# Fitting an antibody Fv to a tail assembly chaperone

Target, a tail assembly chaperone: MADKITPTLTLAGLNKLDGAAEATPFMFGLANKVIKFPDPLGLSPEEGEALLVDLTGGKKATEIIRRWLSAEDAEIVVKRLTLRQLVLLIKAASQHYEASLGNAGEGHASTTA

Starting Fv: VH: QVQLVQSGAEVKKPGSSVKVSCKASGGSFSFGLISWVRQAPGQGLEWMGSIVPILGKTNYAQKFQGRVTITADESTSTAYMELSSLRSEDTAVYYCARYLYASNDHWGQGTLVTVSS VL: DIQMTQSPSSVSASVGDRVTITCRASQGDGFSINWYQQKPGKAPKLLIYAADFLQSGVPSRFSGSGSGTDFTLTISSLQPEDFATYYCQQYENKWTFGQGTKVEIK

Predicted structure:
Amino acid sequence: MADKITPTLTLAGLNKLDGAAEATPFMFGLANKVIKFPDPLGLSPEEGEALLVDLTGGKKATEIIRRWLSAEDAEIVVKRLTLRQLVLLIKAASQHYEASLGNAGEGHASTTA
Amino acid sequence: QVQLVQSGAEVKKPGSSVKVSCKASGGSFSFGLISWVRQAPGQGLEWMGSIVPILGKTNYAQKFQGRVTITADESTSTAYMELSSLRSEDTAVYYCARYLYASNDHWGQGTLVTVSS
Amino acid sequence: DIQMTQSPSSVSASVGDRVTITCRASQGDGFSINWYQQKPGKAPKLLIYAADFLQSGVPSRFSGSGSGTDFTLTISSLQPEDFATYYCQQYENKWTFGQGTKVEIK
Repeated sequence: MADKITPTLTLAGLNKLDGAAEATPFMFGLANKVIKFPDPLGLSPEEGEALLVDLTGGKKATEIIRRWLSAEDAEIVVKRLTLRQLVLLIKAASQHYEASLGNAGEGHASTTA
Repeated sequence: QVQLVQSGAEVKKPGSSVKVSCKASGGSFSFGLISWVRQAPGQGLEWMGSIVPILGKTNYAQKFQGRVTITADESTSTAYMELSSLRSEDTAVYYCARYLYASNDHWGQGTLVTVSS
Repeated sequence: DIQMTQSPSSVSASVGDRVTITCRASQGDGFSINWYQQKPGKAPKLLIYAADFLQSGVPSRFSGSGSGTDFTLTISSLQPEDFATYYCQQYENKWTFGQGTKVEIK
């Protein structure tokens, strides 16, 4: 008589679901460097939620960039871009991830078929 | 390309409630902000409140606190605004609008709610 | 909450005129300001975002300016299709609209 409990979902199973829903990363080329904007849903819960709040509120462009990017990449972007360019960059990155979630959330029958 | 389609016009009696829907397509429903704005005949735009669906985070205008409830159903990509204890001055066109950083160009077509005895 | 005071409440102007509409915010960061155009029976249309960024597809005769608490929308040469009501909006946390400015043909 077995007294083991089989979990309803394992971390391995969760990683499979996560991988199936994963967005392509937004990549920005600047000088000789490719700067990755992480998927907001791929961040830690605290950082991801904070970023989503920033993107839906009236936060300054520099504050959003410093939250979204690594400290090194944020400094490069803030030093090299004008405010106009920075606003347009954040808009583009946000729209990229918005579009990715829309496709995943519409019940897409994305299989090997 | 988010598109917002709202439910049809409604005629309501004073003291009742109305629930207006806003269905999103062509983009993520959960990512960003859905806001509700009304406009009484001949009047300006009046913000009522908002929701960030992926967070379940709501924010309400003080004027409507206690009378308005904003919800989202991610399975149907639909946001809802329910206004209770209706009065004649609640007669207005009710709009939903989508906001994501520097992108406020997605508005629903509006829903006329008429409150009359 | 931030209050938006918009003026004038109406403008009577001719085609080709320069039209200026102003908004004052009771407080704020000097950045989170939108301008909308609305025609009867239609939803508002975004013209200017983040105080002075022109929305895609909006004619260049529209421009925004301002900082701190004082903002302006300018139509450099009024066209027949520009007769509408214009609203400023602040969107830091909660949304607040100005009361509107109706631009009418003289």

The modelled site was mostly helical. VH lay against target L41, L52, V53, T56 and E98, with VH Y101 reaching among L55, I64, V87 and I90. VL covered the loop at G58 and the helix bearing R84.

Binder residues are marked VH or VL and numbered sequentially along each chain; unmarked residues are the target's. Each variant was compared with the template, the best design so far. All structures and outcomes here were computed, and none was tested experimentally.

## 1. VH S28G, VH Y99A, VL F31M

VH S28 rested on E98, VH Y99 lay on T56, and VL F31 grazed L83. The variant ranked about level with the starting design, which stayed the template. Both VH contacts faded and VL M31 found no steady partner, suggesting that these original contacts contributed little.

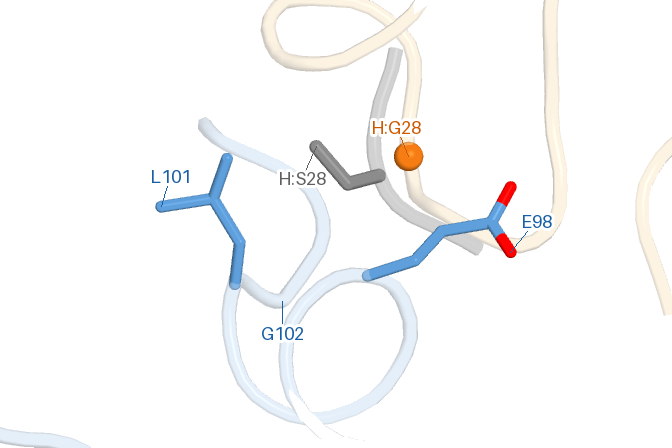
VH S28G near target E98, L101 and G102, with the old side chain gray, the new one orange and target residues blue. Throughout, dashed lines are the polar contacts of just the one model drawn; only those that persist from model to model count as bonds in the text.

## 2. VH I54V, VH L55Y, VH Y99L

VH I54 touched L41, VH L55 met E49 and L52, and VH Y99 covered T56. This combination ranked far worse. No reliable binding pose emerged, so contacts could not explain the drop.

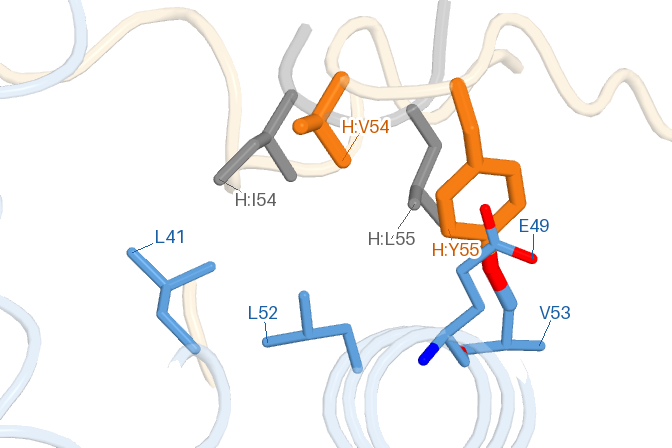
VH L55Y and VH I54V near target L41, E49, L52 and V53.

## 3. VH S30R

VH S30 had no lasting contact with the target. Arginine gave a better predicted binder, which became the template. It lay against target L101, so its length probably bridged a gap that serine could not.

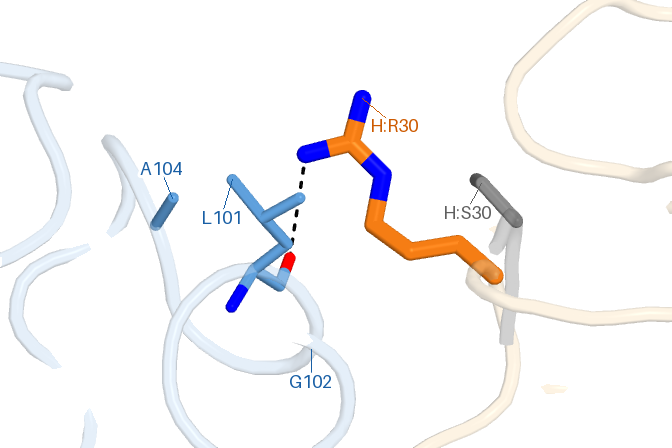
VH S30R beside target L101, G102 and A104.

## 4. VH F31I, VL G30D, VL Y91I

VH F31 touched P40, L52, S94, Y97 and E98, while VL G30 had no steady partner. VL Y91 lay on G57 and G58, with a backbone hydrogen bond to the latter. The variant ranked better, and all three mutations were kept.

VH I31 nestled against L41, L52, Y97 and E98, and the backbones of VH I31 and VH G32 hydrogen-bonded to E98. VL D30 formed a salt bridge with K60, while VL I91 only brushed the glycines. The smaller side chain at VH 31 may have let its loop settle onto E98, but no mutation was tested alone.

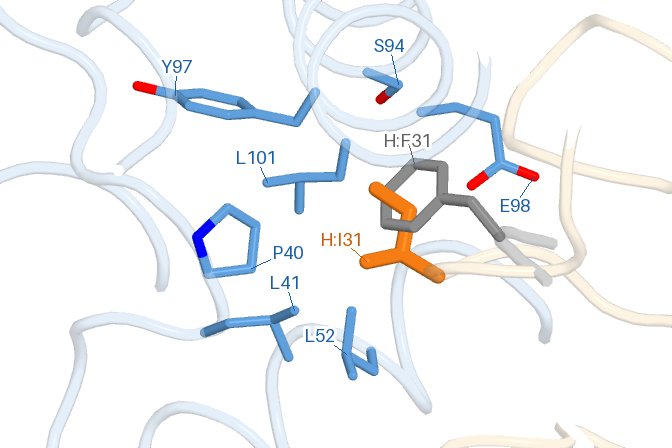
VH F31I among target P40, L41, L52, Y97 and E98.

## 5. VL D52G

VL D52 formed a salt bridge with R84. With glycine there, the ranking hardly moved, and the template stood. The bridge was gone, so it was apparently dispensable, as charge pairs that compete with water often are.

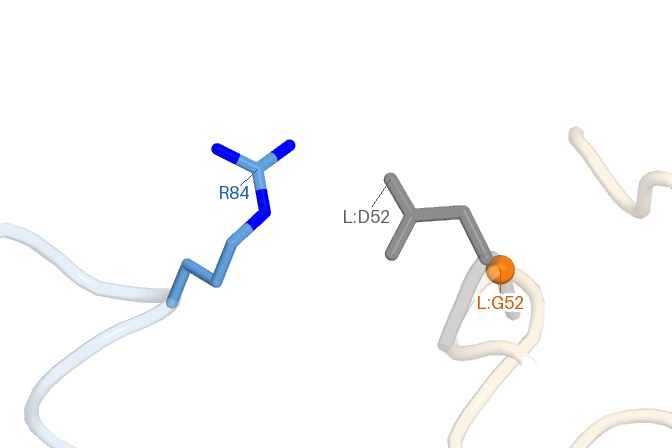
VL D52G opposite target R84.

## 6. VL N93S

VL N93 only grazed G57. The variant ranked much like the template and was not kept. Serine made the same faint contact, suggesting that either small polar side chain suited this edge.

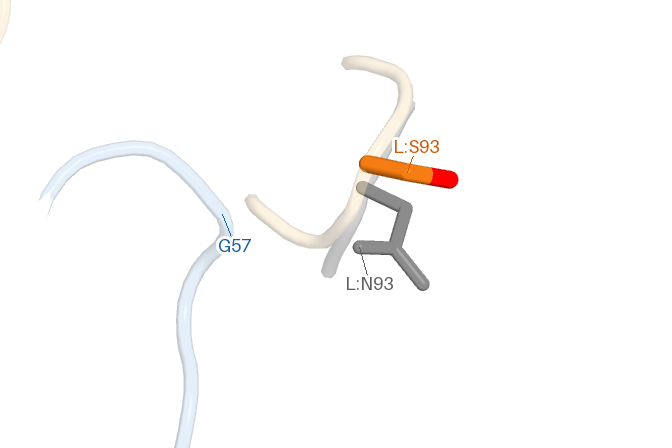
VL N93S next to target G57.

## 7. VH I31T, VH Y101I, VL D30Y

VH I31 sat among L41, L52, Y97 and E98, and VL D30 paired with K60. VH Y101 filled the pocket of target L55, I64, V87 and I90, with a backbone hydrogen bond to L55. The result was a far poorer predicted binder.

The pose shifted. VH I101 held on to target L55 alone, VH T31 touched only target L101, and the salt bridge and the backbone bonds from VH 31 and 32 to E98 vanished. Weakening two hydrophobic anchors together probably outweighed new contacts from VL D29 and VL F31.

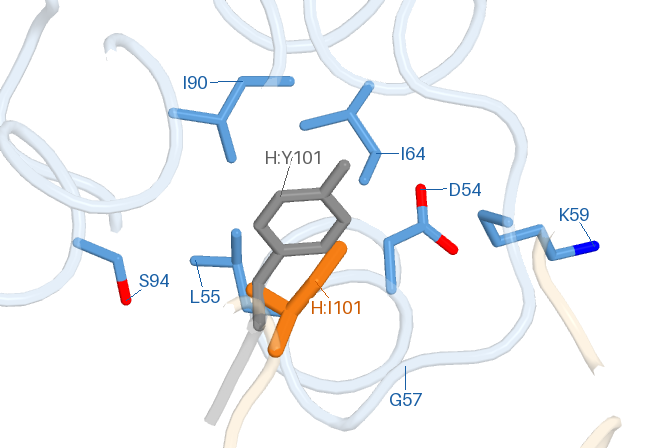
VH Y101I near target L55, I64, I90 and S94.

## 8. VH G27P, VH Y101I, VL F31L

VH G27 skimmed G102, VH Y101 occupied its pocket, and VL F31 had no stable contact. The variant ranked far worse. VH P27 reached A99 and VL L31 stayed idle. VH I101 kept the backbone bond but lost I64 and V87, so it probably underfilled the pocket. Proline may also have disturbed its loop, since VH G32 let go of E98.

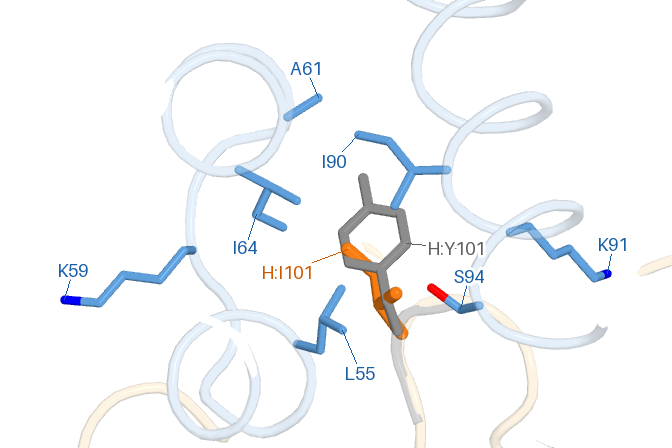
VH Y101I with target L55, I64, I90 and K91.

## 9. VH F29Y, VH R30K, VH L55Y

VH F29 brushed E98, the VH R30 backbone hydrogen-bonded to it, and VH L55 lay on E49 and L52. These mutations made a poorer predicted binder. In a shifted pose, VH Y29 lost contact, VH K30 merely grazed target L101, and VH Y55 kept only E49. Either the lost bond to E98 or the lost hydrophobic contact with L52 could have been responsible.

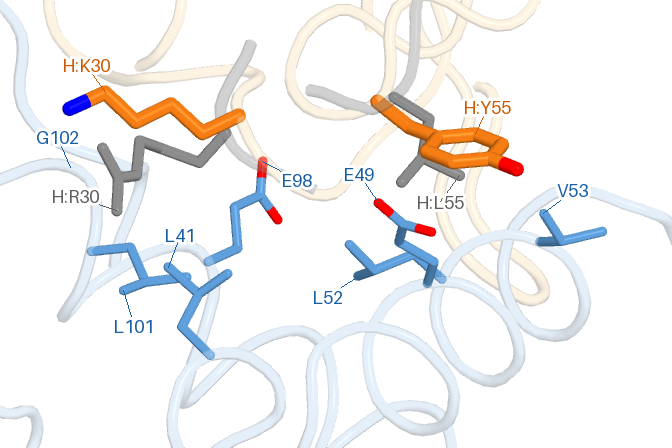
VH R30K and VH L55Y with target E49, L52, E98 and L101.

## 10. VH I31F, VH Y99I

VH I31 touched L41, L52, Y97 and E98, and VH Y99 rested on T56. The pair ranked worse. The restored phenylalanine traded L41 for P40 and target L55, VH G32 lost its bond to E98, and VH I99 scarcely reached T56. The ring may have fitted less well than isoleucine, though the second mutation confounded the comparison.

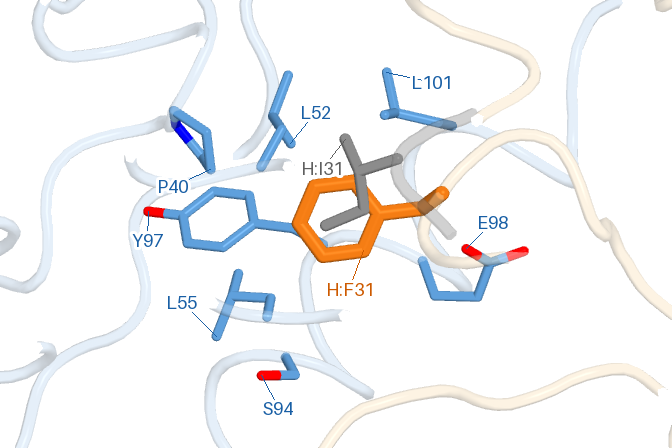
VH I31F among target P40, L52, L55, Y97 and E98.

## 11. VH L33I, VH V52L, VH A102V

VH L33 and VH V52 both touched T56, while VH A102 lay on K91 and bonded to it through the backbone. The ranking was essentially unchanged, as was the template. VH I33 kept T56, VH L52 moved to target L52 and V53, and VH V102 still touched K91. The new packing may have offset the lost backbone bonds to K91 and, from VH G32, to E98.

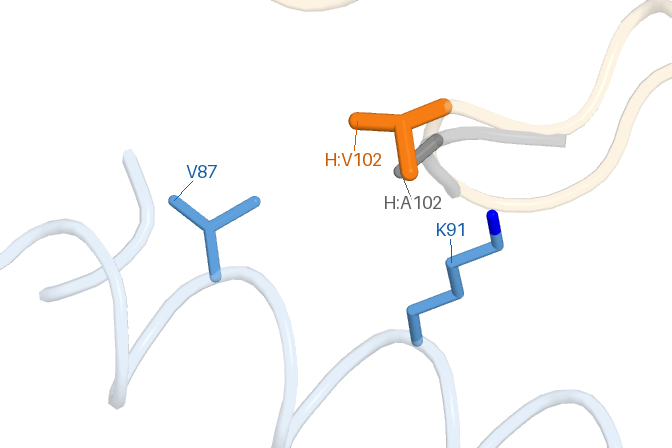
VH A102V beside target V87 and K91.

## 12. VH Y101F, VH A102L, VL F53I

VH Y101 filled its pocket, VH A102 held K91, and VL F53 covered R84, V87 and L88. Together the mutations ranked worse. VH F101 kept the pocket contacts and added A61 and K91, but VH L102 swapped K91 for V87, and VL I53 retained only R84. Leucine may have crowded its neighbours, although a cost from losing the tyrosine hydroxyl could not be excluded.

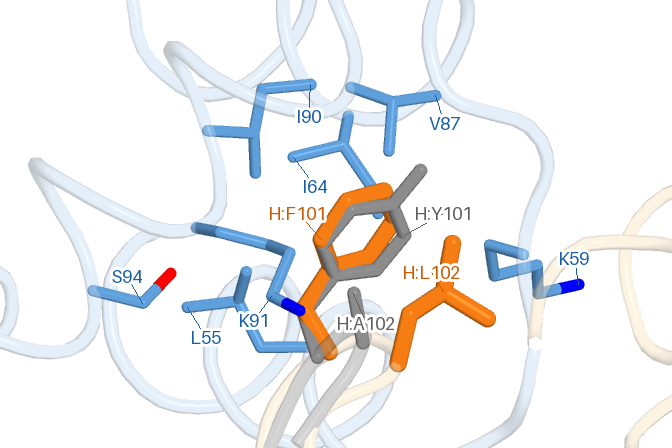
VH Y101F and VH A102L near target L55, I64, V87, I90 and K91.

## 13. VH V52I, VL F31Y, VL F53I

VH V52 touched T56, VL F31 had no steady partner, and VL F53 lay across R84, V87 and L88. A better predicted binder resulted and took over as the template.

VH I52 met V53, and VL I53 this time kept all of phenylalanine's partners. VL Y31 settled against K60 and L83 and hydrogen-bonded to the K60 backbone. Its hydroxyl plausibly anchored an idle ring, though the gain belonged to the whole set.

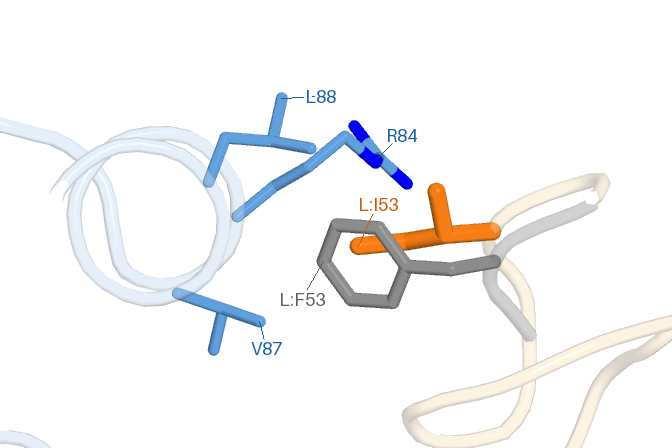
VL F53I against target R84, V87 and L88.

## 14. VH I31T, VH I52M, VH I54E

VH I31 contacted L52, Y97 and E98, VH I52 touched V53, and VH I54 lay on L41. This variant ranked far below the template. VH M52 added target L52, but VH T31 lost Y97 and E98, and VH E54 nearly left L41. Polar and charged groups probably suited this hydrophobic patch badly.

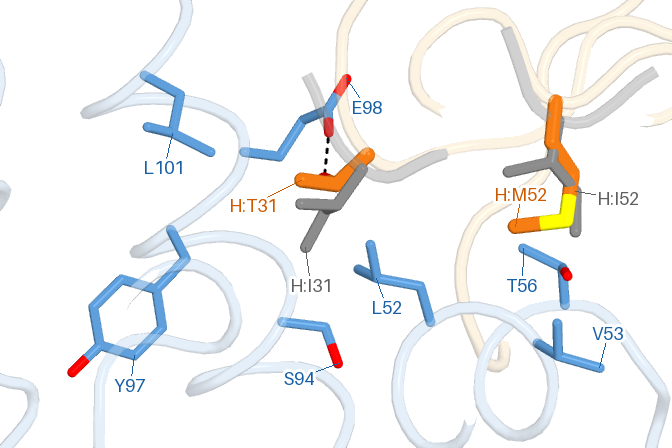
VH I31T and VH I52M with target L52, V53, Y97 and E98.

## 15. VL Q55N, VL N93M

VL Q55 skimmed K91, and VL N93 now shared a backbone hydrogen bond with G57. The variant ranked about the same and was set aside. VL N55 lost contact and VL M93 only brushed G57, so neither interaction seemed essential.

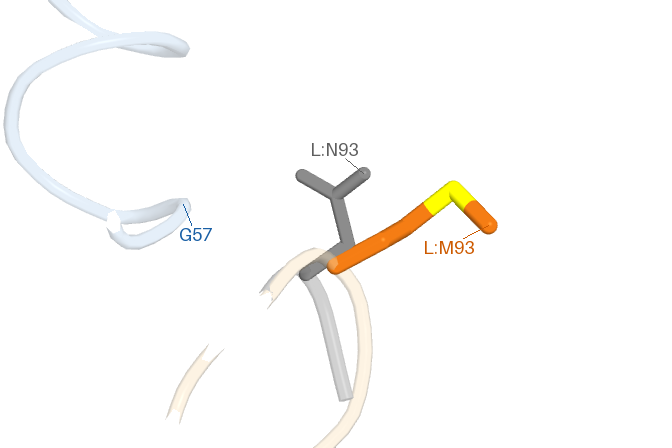
VL N93M beside target G57.

## 16. VH Y99L, VH Y101L, VL E92Q

VH Y99 lay on T56, VH Y101 sat in its pocket, and VL E92 grazed G57. The predicted binder was far poorer. VH L101 kept the backbone bond but packed only against I90 and K91. The pose shifted, VH L99 and VL Q92 drew away, and neighbouring residues lost E98, K91 and Q95. Like isoleucine, leucine apparently could not replace the ring at VH 101.

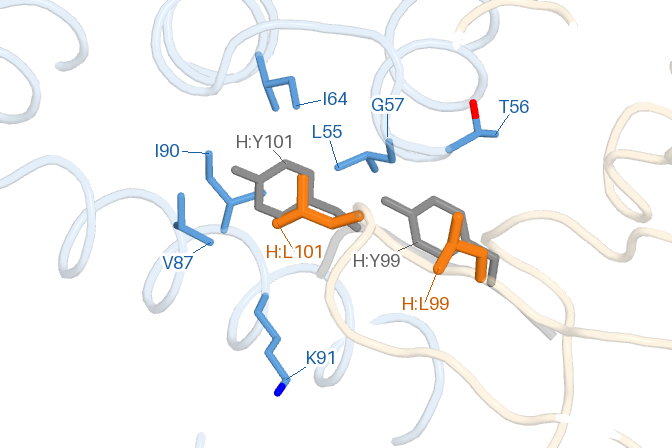
VH Y101L and VH Y99L near target L55, T56, I64, V87 and I90.

## 17. VH L33A, VH I54V

VH L33 rested on T56 and VH I54 on L41. The variant ranked better and became the template. VH A33 still touched T56, and VH V54 only brushed L41 and L52. Meanwhile VH I31 regained L41 and VL I91 packed against G57, so trimming the side chains may have allowed a closer fit.

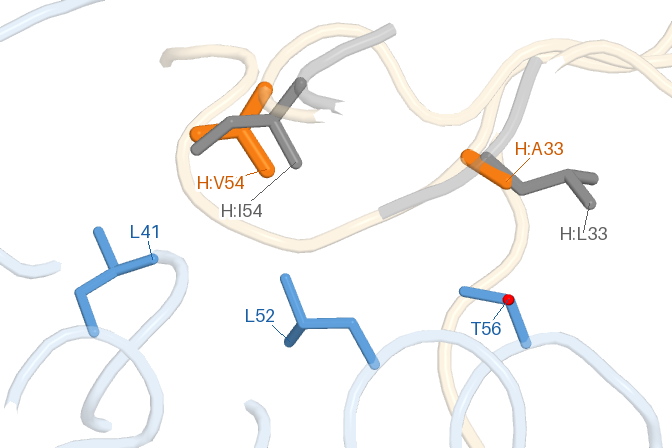
VH I54V and VH L33A with target L41, L52 and T56.

## The resulting design

Variant 17 was the best overall, ranking far better than the start, with a confidently predicted interface. It carried VH S30R, F31I, L33A, V52I and I54V, plus VL G30D, F31Y, F53I and Y91I.

Final Fv: VH: QVQLVQSGAEVKKPGSSVKVSCKASGGSFRIGAISWVRQAPGQGLEWMGSIIPVLGKTNYAQKFQGRVTITADESTSTAYMELSSLRSEDTAVYYCARYLYASNDHWGQGTLVTVSS VL: DIQMTQSPSSVSASVGDRVTITCRASQGDDYSINWYQQKPGKAPKLLIYAADILQSGVPSRFSGSGSGTDFTLTISSLQPEDFATYYCQQIENKWTFGQGTKVEIK

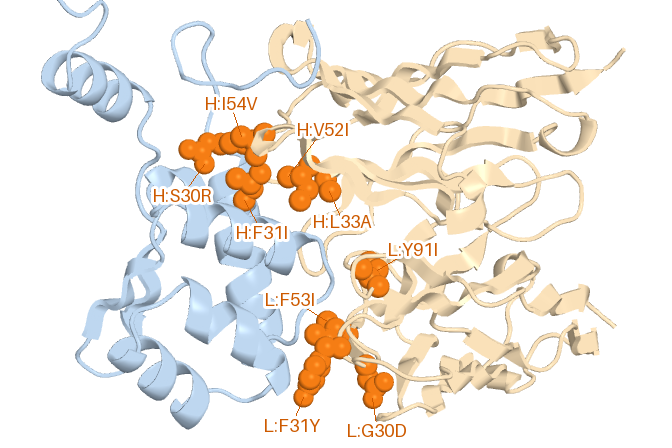
The final complex, with the target pale blue, the binder pale orange and the mutated side chains as orange spheres.

## What this target wants

The predictions favored an aromatic ring at VH 101, filling the pocket of target L55, I64, V87 and I90. They also favored arginine at VH 30, the only gain traced to a single mutation, which ended up forming a salt bridge with D39. Beside it, VH I31 covered L41, L52 and Y97, while the backbone of VH 30–32 and the charge of VH R98 held E98.

Around these anchors, the best-ranked design used modest hydrophobic side chains at VH 33, 52, 54 and 55, tyrosine at VL 31 against K60 and L83, and isoleucine at VL 53 over R84 and V87. VL 52 and VL 93 tolerated change.

The predictions argued against isoleucine or leucine at VH 99 or 101, threonine at VH 31, glutamate at VH 54 and tyrosine at VH 55, although each was tried only alongside other mutations.